Designing a minibinder against a Mesorhizobium SH3 domain-containing protein

The target was an SH3 domain-containing protein from Mesorhizobium, possibly a single domain of it.

Target sequence: MATMSSFNSTPRLLVLATVACGLLAPAAAQERMVVRADDAKRRTCPSEQCGIVGRFFSGESVPVFERADGWSRVSLYYTAGCHDGRSSFVEVGHDECTKANGIVQGEFAEWVKSAFLAAEAGS

Its site combined strand residues, including Arg42, Arg55 and Glu60, with loops bearing Phe57, Glu110 and the stretch from Ser88 to Val92. The binder was a helical protein of 83 residues.

Starting binder: QRSRVRRELEEIARESPPLLRYLRRNFVPSDDKEENRRRLLKVLRRMAKKFGIEEDSPEARSYRRLKRLVEEELEDLVEYLKR

All structures and changes in binding were computed, and none was checked by experiment. Each round modified the reference, meaning the best design so far.

Round 1 changed Arg24 to Gln in the binder's second helix, where the arginine lay against the target's Phe57. The variant was predicted to underperform the reference. It had no reliable placement on the target, perhaps because the shorter, neutral glutamine covered the aromatic ring less well.

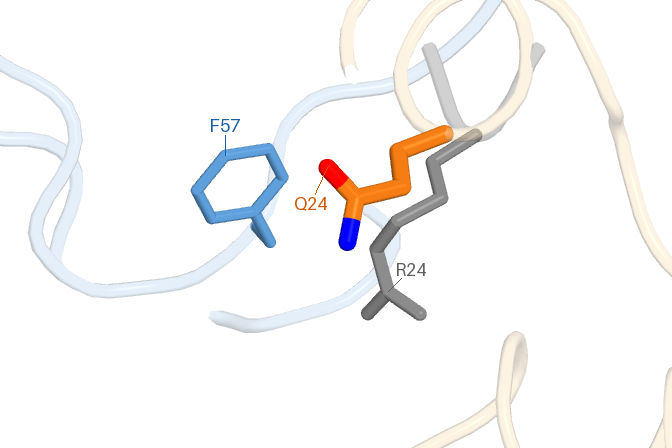
Arg24 to Gln beside the target's Phe57, with the old side chain gray, the new one orange and target residues blue. The close-ups each come from a single predicted structure, whose polar contacts are dashed; the discussion ignores those that don't recur across predictions.

Round 2 combined Pro29 to Arg, in a binder loop, with Lys82 to Met, in the fifth helix. The proline had rested on the target's Arg55, which the lysine only grazed. The modelled hold was firmer, and this variant became the reference. Arg29 found no lasting partner, while Met82 lay against the target's Asp39 and Arg55. The binder's Arg21 gained a salt bridge to the target's Glu60, and its Phe27 lost a backbone hydrogen bond to Arg55. Removing a positive charge beside Arg55 may have helped, but the round did not separate the two substitutions.

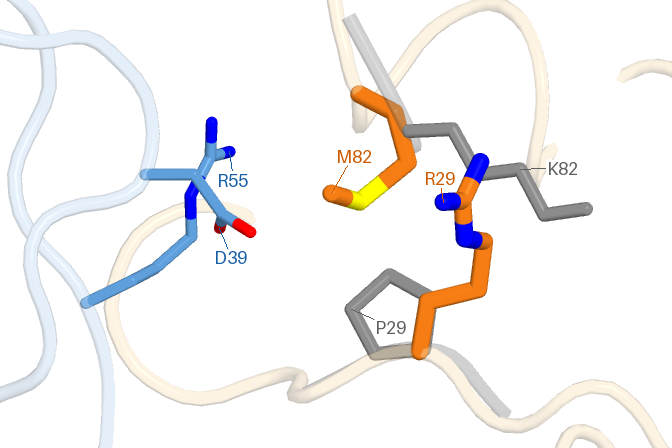
Pro29 to Arg and Lys82 to Met, with the target's Asp39 and Arg55.

Round 3 changed Asn26 to Tyr in the second helix, replacing a hydrogen-bond partner of the target's Arg42. The substitution was predicted to disfavor binding strongly. No dependable pose emerged, so it was unclear whether the lost bond or the added bulk mattered.

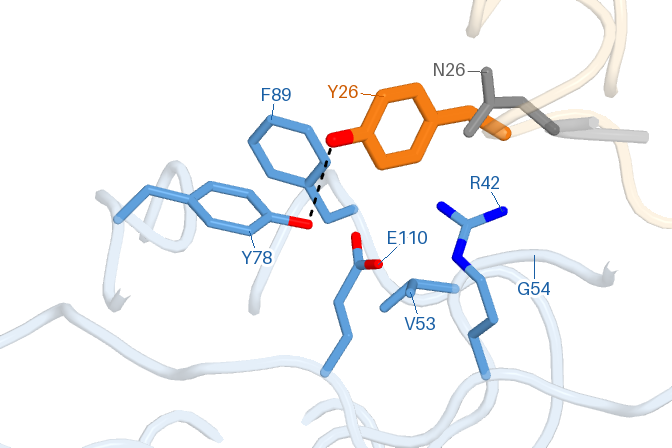
Asn26 to Tyr, with target residues including Arg42, Phe89 and Glu110.

Round 4 paired Arg24 to Gln with Arg39 to His in the third helix. Arg24 lay on the target's Phe57, near its similarly charged Arg55, and Arg39 brushed the target's Glu91 and Val92. The pair was computed to fall far short of the reference. The complex could not be placed with confidence, and since Gln24 had already done poorly alone, the histidine's share was unknown.

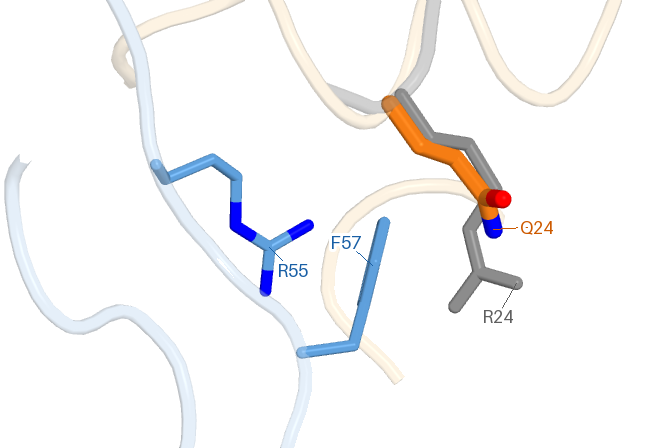
Arg24 to Gln, overlaid on the earlier pose, with the target's Arg55 and Phe57.

Round 5 returned Arg29 to Pro at a loop position that had no persistent contact with the target. The predicted hold was much looser, with no trustworthy pose. Because Met82 remained, the result suggested that Arg29 had contributed in round 2, possibly by freeing the loop from proline's rigid backbone.

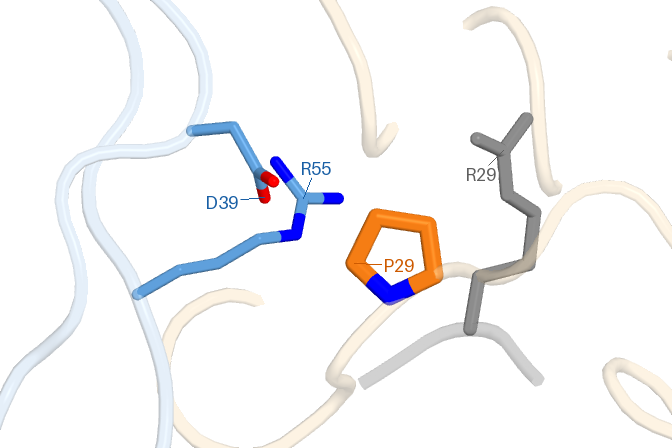
Arg29 to Pro, with the target's Asp39 and Arg55.

Round 6 changed Arg25 to Glu. This second-helix arginine formed a salt bridge with the target's Glu60, lay on its Phe57, and made backbone hydrogen bonds with its Arg42 and Arg55. The charge reversal weighed heavily against binding in the prediction, and the pose became uncertain. A glutamate would probably repel Glu60, outweighing any attraction to the target's nearby Arg42.

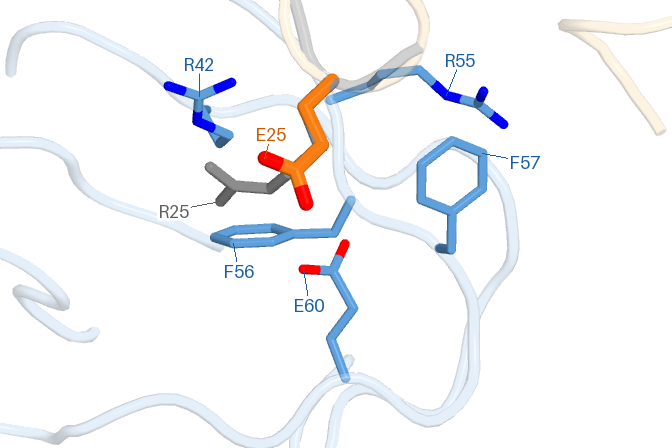
Arg25 to Glu, overlaid on the earlier pose, with target residues including Arg42, Arg55 and Glu60.

Round 7 combined Lys42 to Ile, in the third helix, with Arg83 to Lys at the binder's end. Lys42 formed a salt bridge with the target's Glu91 and a hydrogen bond to its Val90 backbone, while Arg83 only skimmed its Phe57. The variant was predicted to underperform badly and lacked a credible pose. Isoleucine could supply neither polar bond, making it the likelier cause, though it was not tested alone.

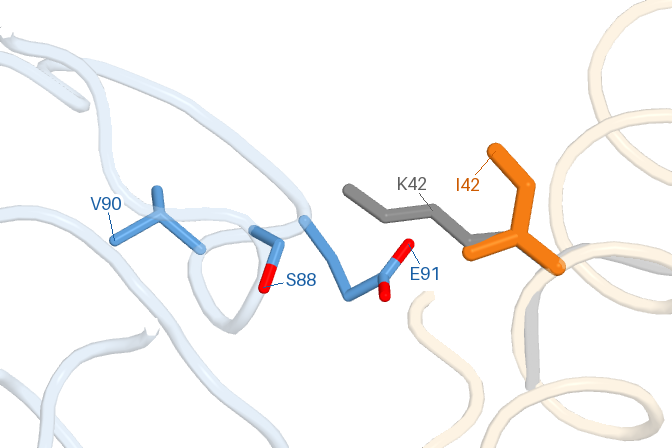
Lys42 to Ile, overlaid on the earlier pose, with the target's Ser88, Val90 and Glu91.

Round 8 changed Lys50 to Leu at a third-helix position with no regular target partner. The computed hold was firmer, and Leu50 was carried forward. It settled against the target's Phe89, and the binder's Arg46 gained a hydrogen bond to the target's Ser88 backbone, although Lys42 lost its packing on Glu91. A nonpolar side chain plausibly suited the phenyl ring better than a charged one.

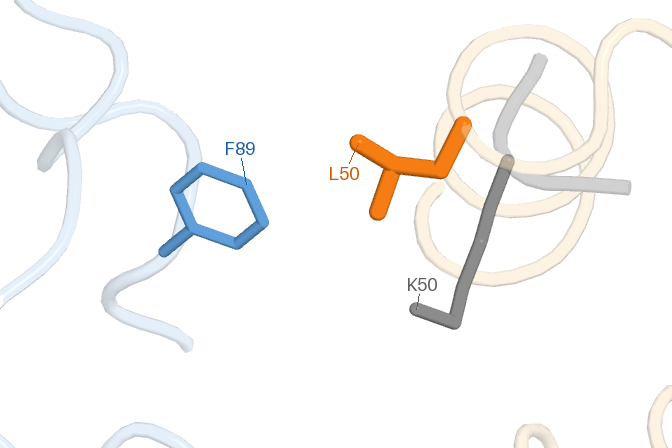
Lys50 to Leu beside the target's Phe89.

Round 9 made two substitutions, Tyr22 to Arg in the second helix and Arg39 to Met. The old residues had only marginal contacts, Tyr22 with the target's Phe89 and Arg39 with its Glu91 and Val92. Together the substitutions were predicted to disfavor binding sharply. No convincing pose remained. Losing the charge near Glu91 or disturbing the binder's own packing could each have been responsible.

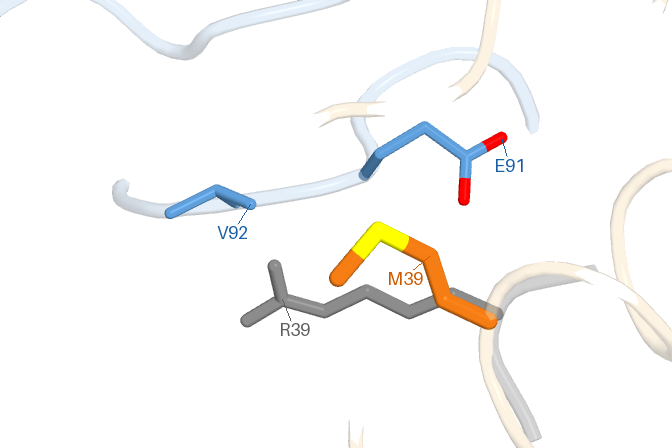
Arg39 to Met, with the target's Glu91 and Val92.

Round 10 combined Val43 to Trp, in the third helix, with Leu81 to Met, in the fifth. Val43 scarcely reached the target's Glu91, and Leu81 made a backbone hydrogen bond to its Arg55. In the model, the pair stood far below the reference. Met81 kept that bond, and Trp43 both packed against Glu91 and hydrogen-bonded to it. However, the binder's Arg46 lost its Glu91 salt bridge, while Lys42 gained one but lost its bond to the Val90 backbone. The bulky indole may have disturbed this polar network, though Met81 could not be excluded.

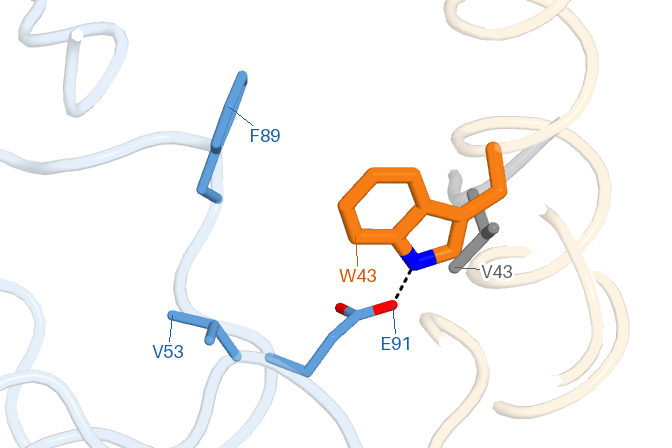
Val43 to Trp, with the target's Val53, Phe89 and Glu91.

Round 11 changed Arg24 to His, at the position lying on the target's Phe57 and close to its Arg55. The predicted hold was far looser. His24 still lay on Phe57 and made a backbone hydrogen bond to Arg55, but the binder's Arg21 lost its Glu60 salt bridge and Arg25 shifted from the target's Phe57 to Phe56. Taken with the glutamine results, this suggested that arginine's length or charge helped seat the helix, despite the like charge nearby.

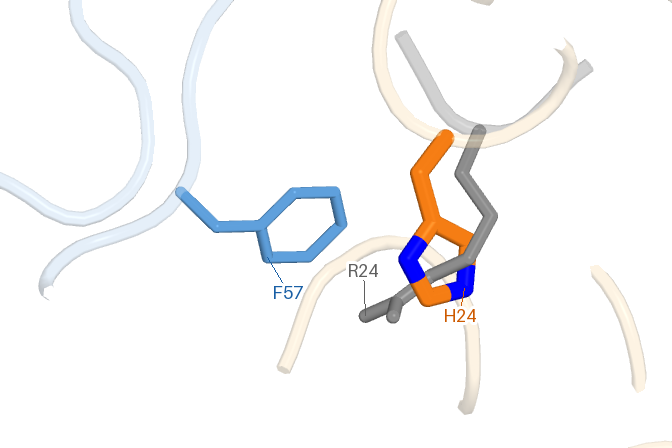
Arg24 to His beside the target's Phe57.

Round 12 changed Lys42 to Gln, where the lysine hydrogen-bonded to the target's Val90 backbone. This was computed to disfavor binding strongly, and no reliable pose was found. Glutamine can donate hydrogen bonds, so the acidic target loop probably called for lysine's charge or reach as well.

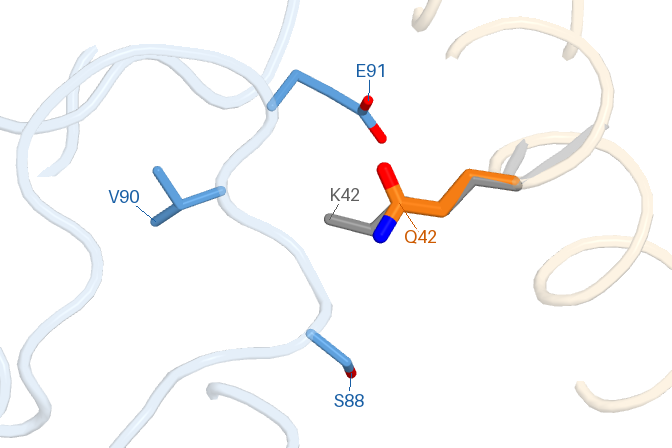
Lys42 to Gln, overlaid on the earlier pose, with the target's Ser88, Val90 and Glu91.

Round 13 changed Arg39 to Lys, at the fringe of the target's Glu91 and Val92. The variant was predicted to trail the reference by a wide margin. Lys39 grazed only Glu91, whose salt bridge passed from the binder's Arg46 to Lys42, and Arg25 stopped packing on the target's Arg42. Positive charge alone seemed insufficient, although these modest shifts did not explain so large a drop.

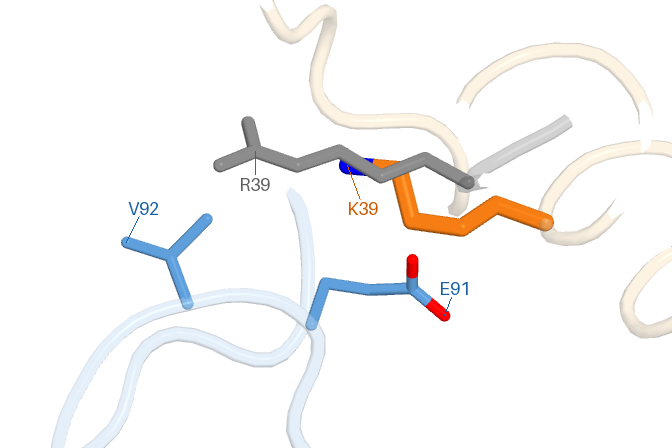
Arg39 to Lys, with the target's Glu91 and Val92.

Round 14 changed Asn26 to Phe, at the position hydrogen-bonded to the target's Arg42. The modelled hold was much looser. Phe26 lay against the target's Phe89, while the binder lost the Arg21 salt bridge to Glu60 and the Arg25 packing on Phe57. A purely nonpolar ring may have been a poor replacement for a polar group here.

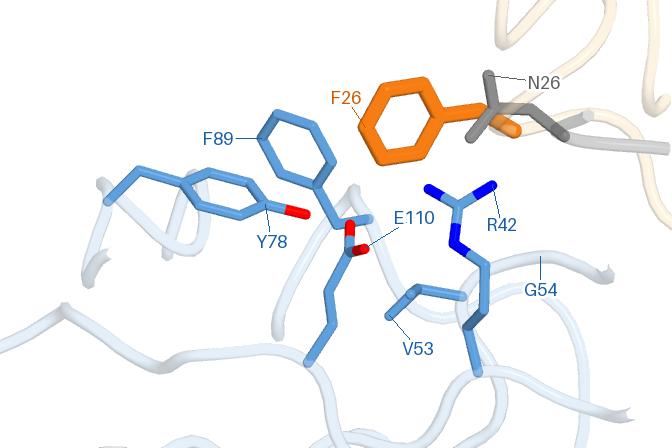
Asn26 to Phe, with target residues including Arg42, Phe89 and Glu110.

Round 15 changed Asn26 to Tyr again, now with Leu50 present and the asparagine still bonded to the target's Arg42. The substitution was predicted to favor binding, and the variant became the reference. Tyr26 packed against the target's Arg42 and Glu110 and hydrogen-bonded to the latter. The binder's Arg39 and Lys42 gained salt bridges to Glu91, although Arg21 lost its bridge to Glu60. The comparison with phenylalanine pointed to the hydroxyl, but that could not be the whole story, since tyrosine had done badly in round 3. Only Leu50 distinguished the two tyrosine variants, so the benefit apparently depended on it, for reasons the contacts left open.

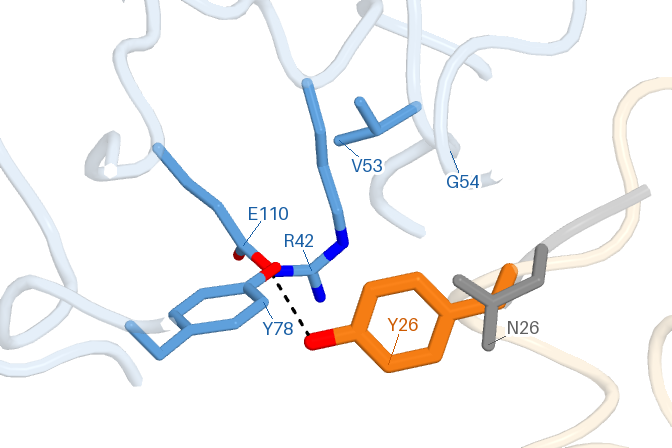
Asn26 to Tyr, with target residues including Arg42, Tyr78 and Glu110.

Round 16 changed Lys42 to Ala. The lysine now hydrogen-bonded to the target's Ser88 backbone and lay along Glu91, forming a salt bridge. The variant was computed to underperform severely and had no dependable pose. Like isoleucine and glutamine, alanine lacked the long, charged side chain that seemed to anchor this loop.

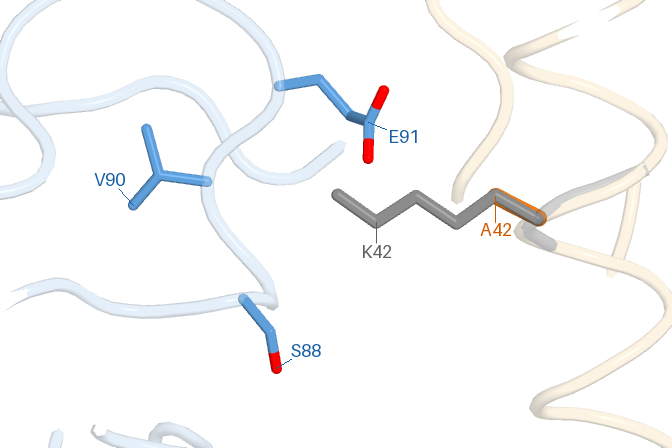
Lys42 to Ala, overlaid on the earlier pose, with the target's Ser88, Val90 and Glu91.

Round 17 tried Arg29 to Pro on the newer reference, where the arginine still had no consistent target contact. The predicted hold was looser. Pro29 just brushed the target's Arg55, and the binder's Arg46 gained a hydrogen bond to the Phe89 backbone. The contacts did not account for the loss, which again hinted at an indirect effect on the binder's loop.

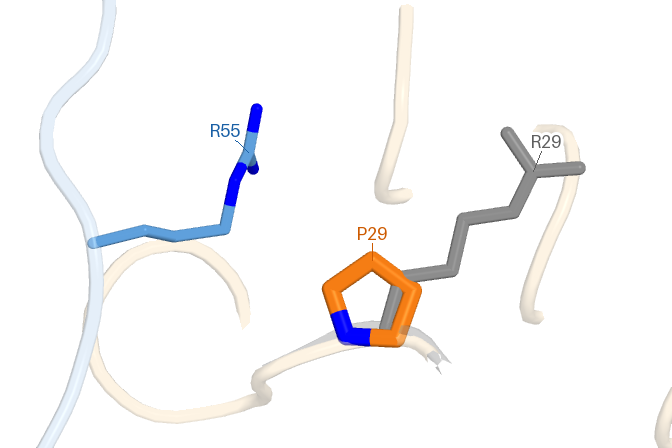
Arg29 to Pro beside the target's Arg55.

Round 18 changed Ala48 to Arg at a third-helix position without a stable target contact. The substitution was predicted to disfavor binding greatly. Arg48 found no partner either, and no contact changes explained the result. The larger, charged residue may have upset the binder's own packing.

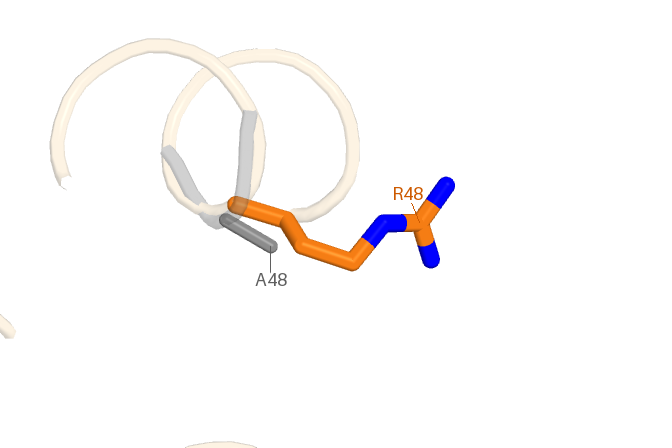
Ala48 to Arg, with no target residue near enough to be drawn.

Round 19 combined Arg29 to Pro with Met82 to Lys. Arg29 had no steady partner, while Met82 lay on the target's Arg55 and made a backbone hydrogen bond to it. The pair was predicted to underperform the reference. Pro29 rested on Arg55 and the binder's Phe27 regained its backbone bond there, but Lys82 hardly made contact. Lysine may have been repelled by Arg55, although proline alone had already caused a loss.

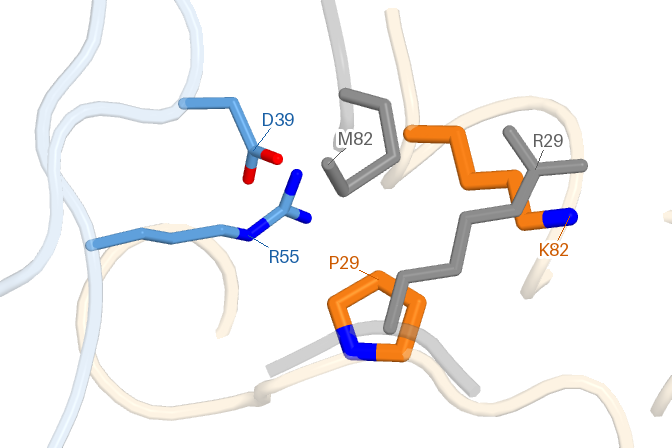
Arg29 to Pro and Met82 to Lys, with the target's Asp39 and Arg55.

The best design overall came from round 15 and carried Asn26 to Tyr, Pro29 to Arg, Lys50 to Leu and Lys82 to Met. It was predicted to bind far better than the starting design, with a confidently modelled interface.

Final binder: QRSRVRRELEEIARESPPLLRYLRRYFVRSDDKEENRRRLLKVLRRMAKLFGIEEDSPEARSYRRLKRLVEEELEDLVEYLMR

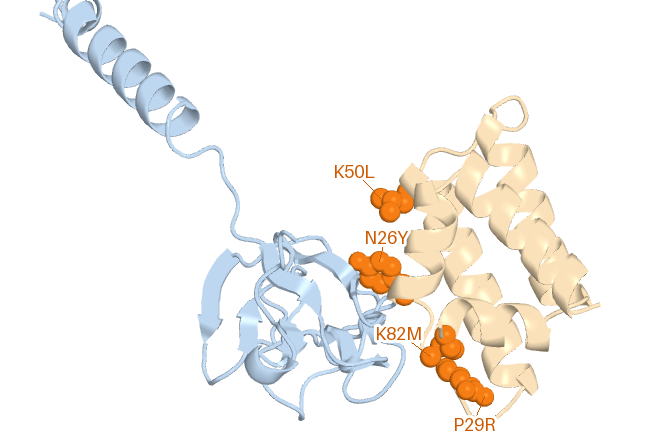
The final complex, with the target pale blue, the binder pale orange and side chains that differ from the start as orange spheres.

The predictions favored long, basic side chains at several binder positions: Arg24 on the target's Phe57, Arg25 bridging to its Glu60, and Arg39 and Lys42 meeting its Glu91. They also favored Tyr26 against the target's Arg42 and Glu110, provided Leu50 was present, even though the leucine's own contact with Phe89 was not evident in the final model. Arginine was preferred to proline at binder position 29, and Met82 fitted against the target's Arg55, though its separate benefit was not established. The binder's Val28, Arg46 and Leu81 completed the interface but were never varied alone.

The predictions argued against shorter side chains at binder positions 24 and 39, an acid at 25, phenylalanine at 26, neutral residues at 42, arginine at 48 and, less certainly, tryptophan at 43.